# Reading the interface between a minibinder and a bacterial transposase

The target was a bacterial protein containing an IS200-like transposase domain.

Target sequence: MNTKTRYNPDKHHRRTIRMCGYDYAQEGLYFVTVCCRDRACLFGEIVDGEMILNPAGRMVEKCWLDIPKHFPHAVLHDYIIMPNHVHGIIELTDVVAGATNVRAKNFSPLQFRSPSKTIGSIVRGFKIGVTKWMRQNTDTFPVWQRNYYEHIIRNAESYGNIAEYIITNTARWQDDNLYIRINT

Starting binder, 64 residues: MSEKDFELTDEEQEILEQIVMDFVFENDLDIDDHEDFQLIMNFYDLLEKLGIRAQMLIYKLENQ

The site centred on a helical stretch of the target from Ser121 to Gln136, where Gly125, Ile128 and Gly129 offered a nonpolar surface among the positively charged Arg124, Lys132 and Arg135. The target's His70 and Phe71 extended this surface, and its loops added Arg37, Phe141, Pro142 and Arg146. The binder faced the site with two helices and their connecting loop.

All structures and binding effects described here were computed rather than measured.

## 1. Glu14→Asp

With Glu14→Asp in its first helix, the binder was predicted to outbind the starting design by a wide margin. The shorter acid kept the salt bridge to target Arg37 and also rested against target Pro142. The binder shifted, bringing its Glu17 against target Phe141 and losing a backbone hydrogen bond between its Leu29 and target Lys132. A closer fit to the target's loop may explain the gain. This mutant became the working design.

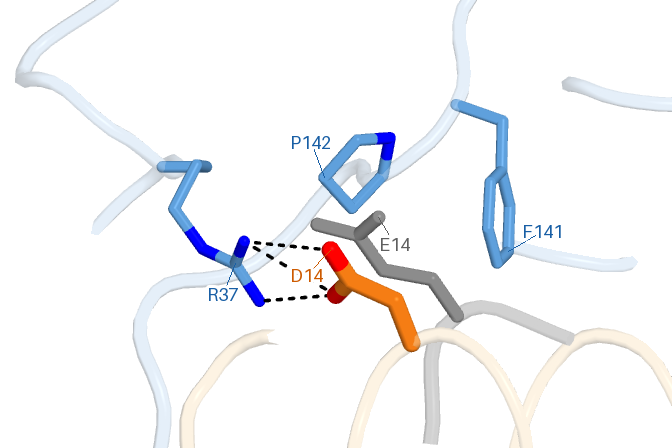
Glu14→Asp beside target Arg37, Phe141 and Pro142, with the old side chain gray, the new one orange and target residues blue. Each close-up shows one of several predicted models, with close polar atoms joined by dashes; the text goes by what most predictions agree on, which may be fewer bonds.

## 2. Glu48→Asp

The predicted affinity of the Glu48→Asp mutant was far lower than that of the working design. Glu48, in the second helix, had formed a salt bridge with target Arg124, and with Asp the binder could not be placed reliably. The charge was unchanged, so the acid probably needed its extra methylene to reach the arginine.

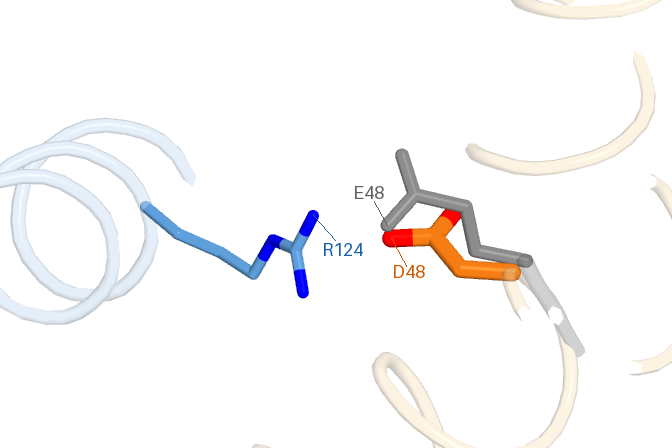
Glu48→Asp, overlaid on the earlier pose, with target Arg124.

## 3. Met21→Gln

Once Met21→Gln was introduced, the modelled binding became much looser. From the first helix, Met21 had lain against target Thr131, Lys132 and Arg135, whereas the mutant had no well-defined binding position. Lysine and arginine have hydrocarbon stems beneath their charges, and these likely suited methionine better than a polar amide.

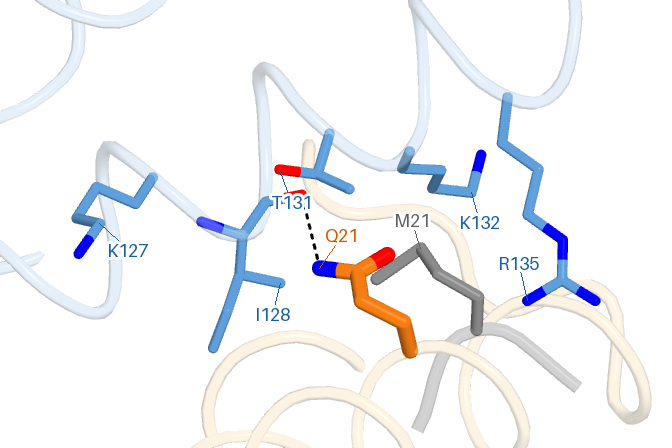
Met21→Gln among target Ile128, Thr131, Lys132 and Arg135.

## 4. Ile31→Val

The Ile31→Val mutant's affinity was estimated to be far below the working design's. Ile31, in the connecting loop, had covered target Gly129 and Lys132, and no dependable arrangement emerged with Val. Glycine leaves room for a partner's side chain, and valine may have been too short to fill it.

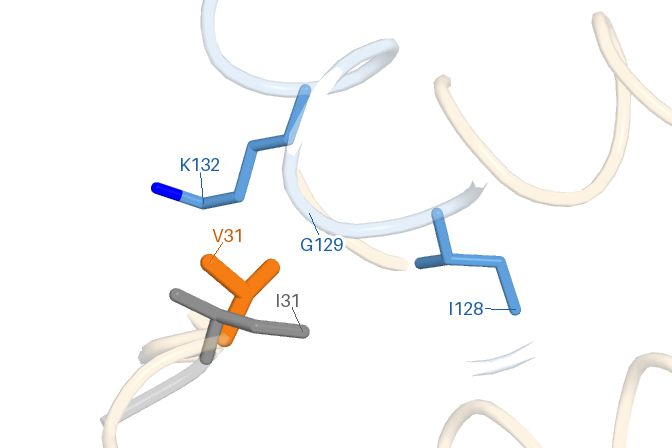
Ile31→Val, superimposed on the earlier pose, with target Ile128, Gly129 and Lys132.

## 5. Asp32→Glu

With Asp32→Glu in the same loop, the binder was predicted to fall far short of the working design. Asp32 had paired with target Lys62 while lying near the like-charged target Asp66. A longer acid might have worsened that repulsion, though the mutant's placement was too uncertain to tell.

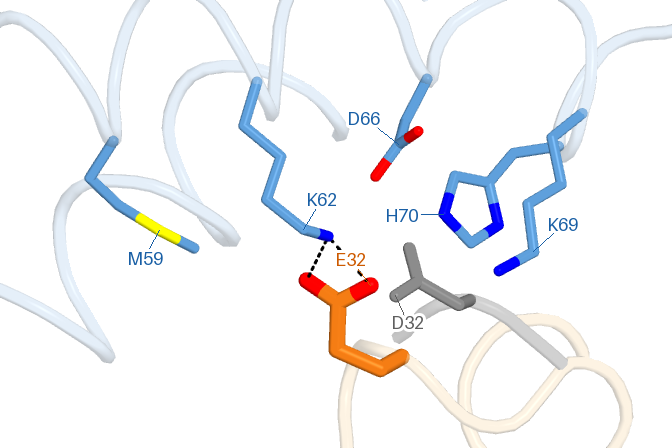
Asp32→Glu near target Lys62, Asp66, Lys69 and His70.

## 6. Asp36→Glu

The computed affinity of the Asp36→Glu mutant was much lower than the working design's. Neither acid at this second-helix position touched the target consistently. Elsewhere, binder Ile31 gained a backbone hydrogen bond to target His70, and binder Asn42 met target Arg113. These added contacts did not explain the loss.

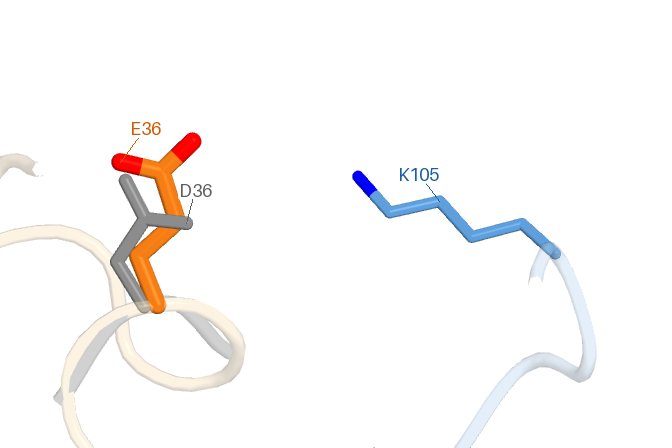
Asp36→Glu with target Lys105.

## 7. Asp22→Glu

Once it carried Asp22→Glu, the binder was expected to hold the target far more loosely. Asp22, in the first helix, had formed a salt bridge with target Arg135, but Glu found no lasting partner. The binder shifted: its Asp10 settled against target Arg146, its Glu7 lost a salt bridge to that arginine, and its Asp14 and Glu17 left target Pro142 and Phe141, respectively. Keeping the charge was apparently not enough.

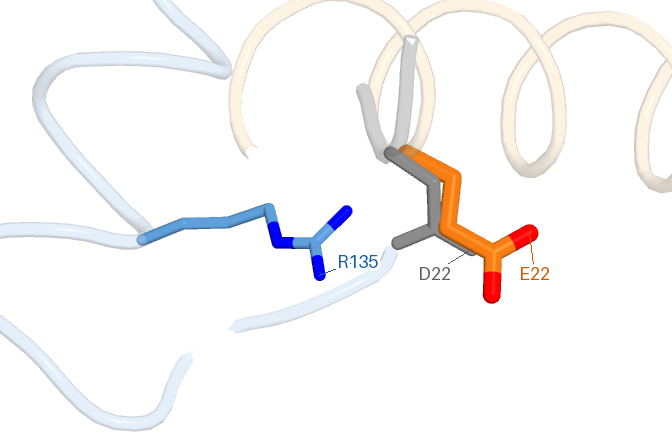
Asp22→Glu with target Arg135.

## 8. Asp22→Asn

The Asp22→Asn mutant's affinity was estimated to be far lower than the working design's. Asparagine is about the size of aspartate but lacks the charge that had paired with target Arg135, and no convincing complex emerged. Together with the Glu mutant, this suggested that both length and charge mattered.

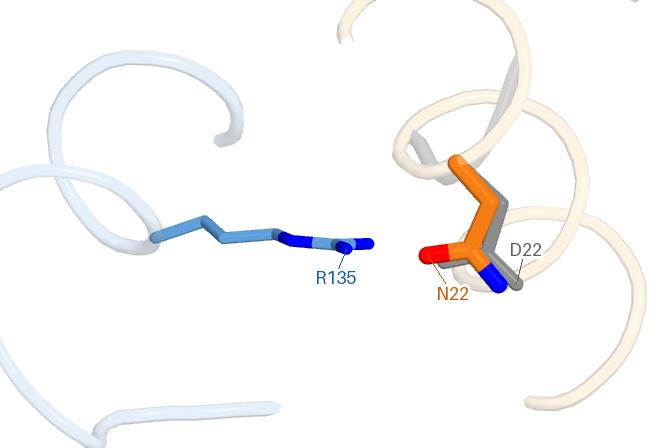
Asp22→Asn, overlaid on the earlier pose, with target Arg135.

## 9. Gln55→Glu

With Gln55→Glu in place, the binder was predicted to greatly underperform the working design. Gln55, in the second helix, had made no stable contact with the target, yet a negative charge there left the binder's position unresolved. The contacts offered no explanation.

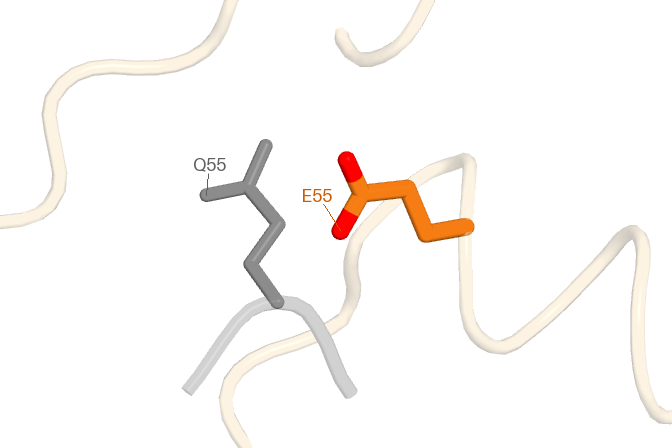
Gln55→Glu, superimposed on the earlier pose, with no target residue near enough to draw.

## 10. Thr9→Asp

The predicted affinity of the Thr9→Asp mutant was higher than the working design's. From the loop before the first helix, both side chains only grazed target Arg146. Extra negative charge near that arginine may have helped, although no new salt bridge appeared. The change joined Asp14 in the working design.

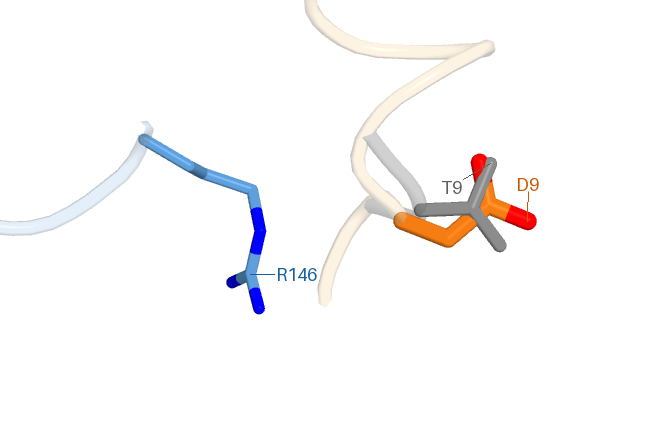
Thr9→Asp with target Arg146.

## 11. Gln18→Phe

Once Gln18→Phe was made in the first helix, the modelled binding became much weaker. Both side chains leaned on target Phe141, but the binder shifted, its Met21 gaining contact with target Ile128 and its Glu17 losing contact with target Phe141. Two aromatic rings can pack well, yet this spot may have preferred a polar side chain.

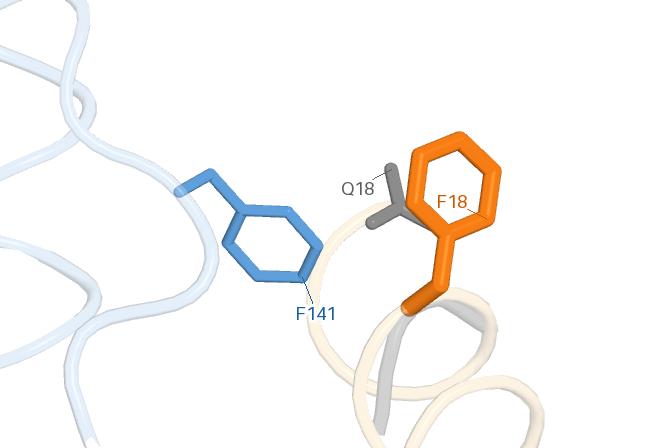
Gln18→Phe beside target Phe141, with the earlier binder overlaid on the new pose.

## 12. Phe37→Thr

The Phe37→Thr mutant's affinity was estimated to be far below the working design's. Phe37, in the second helix, had nestled against target His70, Phe71 and Gly125. The mutant bound in a different arrangement, with its Thr37 against target Phe141. The large ring had probably anchored the binder in a way that small, polar threonine could not.

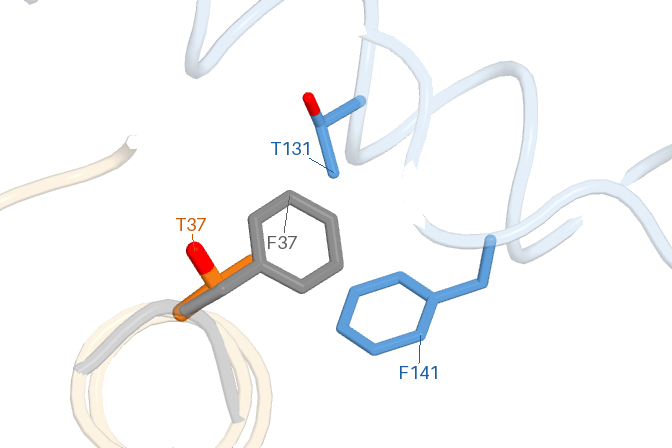
Phe37→Thr with target Thr131 and Phe141, the earlier binder overlaid on the new pose.

## 13. Gln18→Met

With Gln18→Met in place, the binder was predicted to trail the working design by a wide margin. Methionine touched target Phe141 just as glutamine had, so the contacts did not account for the drop. Like phenylalanine, however, it removed the amide, again suggesting a role for polarity.

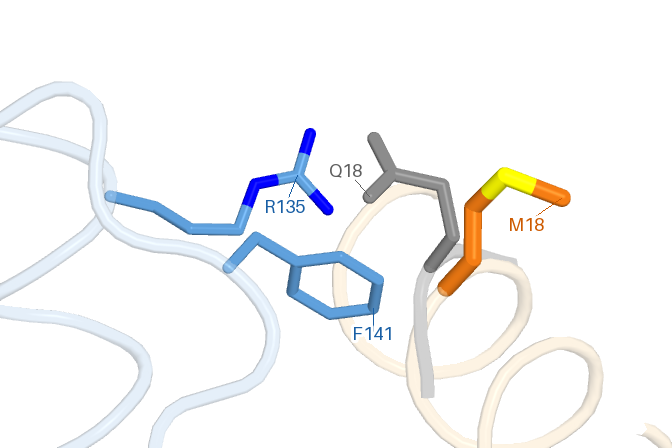
Gln18→Met near target Arg135 and Phe141.

## 14. Asp45→Glu

The computed affinity of the Asp45→Glu mutant was about the same as the working design's. Either acid reached from the second helix to form a salt bridge with target Arg124, so this position seemed more tolerant of length than binder position 48. The working design kept Asp45.

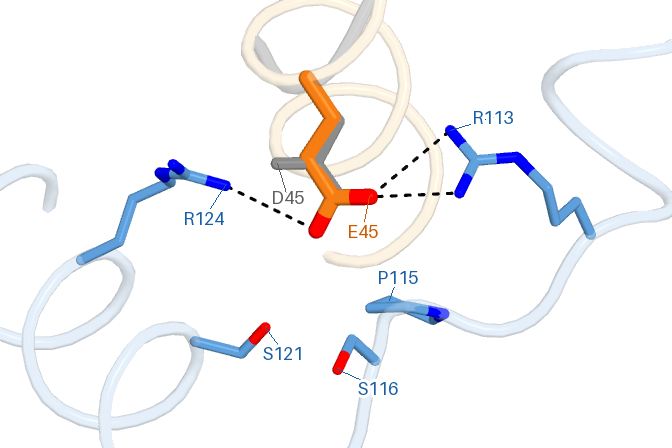
Asp45→Glu near target Arg113, Ser121 and Arg124, with the earlier binder superimposed on the new pose.

## 15. Asp14→Tyr

Once it carried Asp14→Tyr, the binder was expected to bind far more loosely. Asp14 had paired with target Arg37 and rested on target Pro142, while the mutant could not be positioned with any certainty. Tyrosine removed the charge and added bulk where a compact acid seemed to fit best.

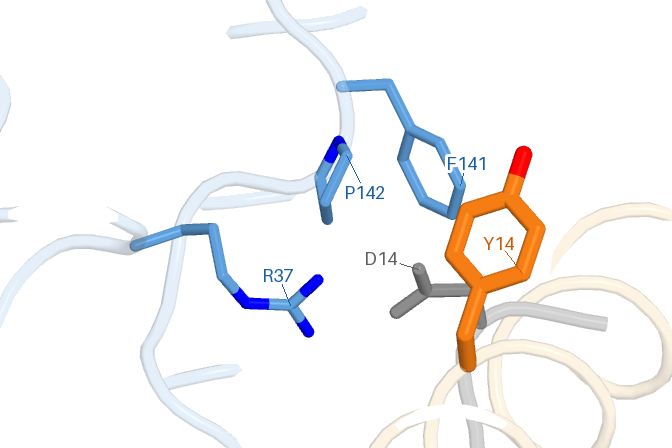
Asp14→Tyr, overlaid on the earlier pose, with target Arg37, Phe141 and Pro142.

## 16. Asp22→Ala

The Asp22→Ala mutant's affinity was estimated to be much lower than the working design's. Alanine favors helices but cannot form the salt bridge to target Arg135, and no reliable binding mode was found. This again pointed to a need for a short acid.

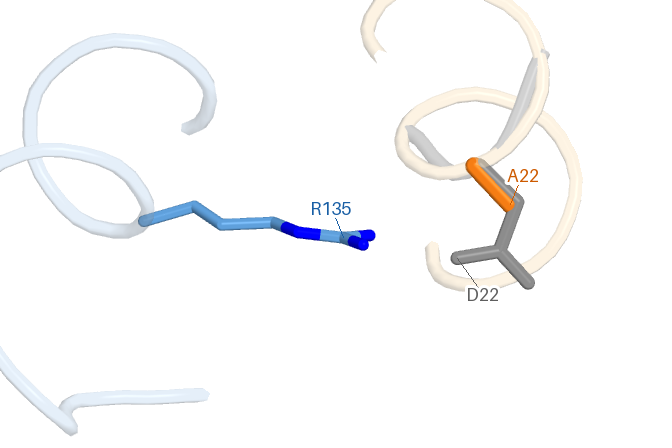
Asp22→Ala, superimposed on the earlier pose, with target Arg135.

## 17. Ile31→Met

With Ile31→Met in the connecting loop, the binder was predicted to roughly match the working design. Methionine kept the contacts with target Gly129 and Lys132 and also reached target Ile128. The position seemed to need a nonpolar side chain larger than valine, with some freedom in shape. The working design kept Ile31.

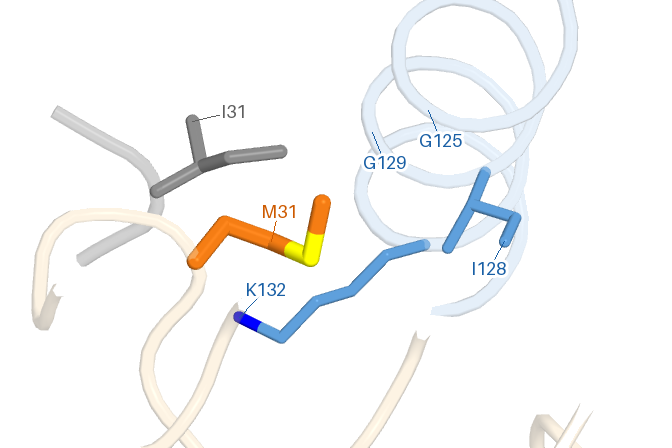
Ile31→Met among target Gly125, Ile128, Gly129 and Lys132.

## What the target wants from a binder

The best design combined Glu14→Asp and Thr9→Asp and was predicted to bind far better than the starting design.

Final sequence: MSEKDFELDDEEQDILEQIVMDFVFENDLDIDDHEDFQLIMNFYDLLEKLGIRAQMLIYKLENQ

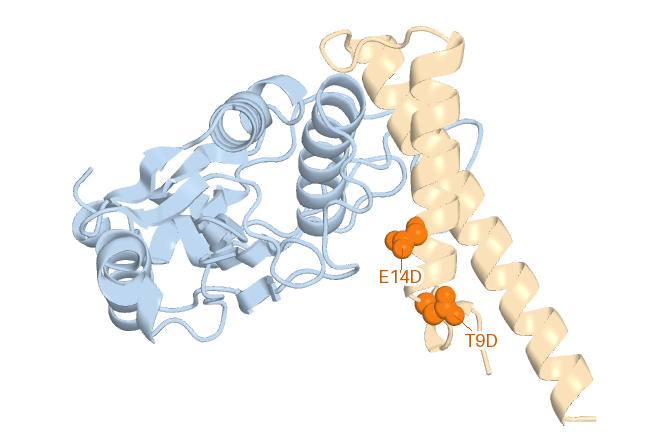
The final complex, with the target pale blue, the binder pale orange and the side chains changed by Thr9→Asp and Glu14→Asp as orange spheres.

The predictions favored a nonpolar core on the binder: methionine at 21, isoleucine or methionine at 31, and phenylalanine at 37. Binder Val24, Phe25, Ile40, Met41 and Tyr44 also lay against the target's central helix, but were never varied.

Around that core, they favored acids matched in length to the target's arginines: binder Asp14 for target Arg37, binder Asp22 for target Arg135, and binder Glu48, with either acid at 45, for target Arg124. Binder Asp9 was favored near target Arg146, which formed salt bridges with binder Glu7 and Asp10.

The predictions argued against shrinking the core or making it polar, replacing binder Gln18 with a hydrophobic residue, lengthening binder Asp32, or removing the charge at 14 or 22. Swapping Asp and Glu was seldom neutral, and even binder Asp36 and Gln55, which had no consistent target partner, were better left unchanged than replaced with Glu.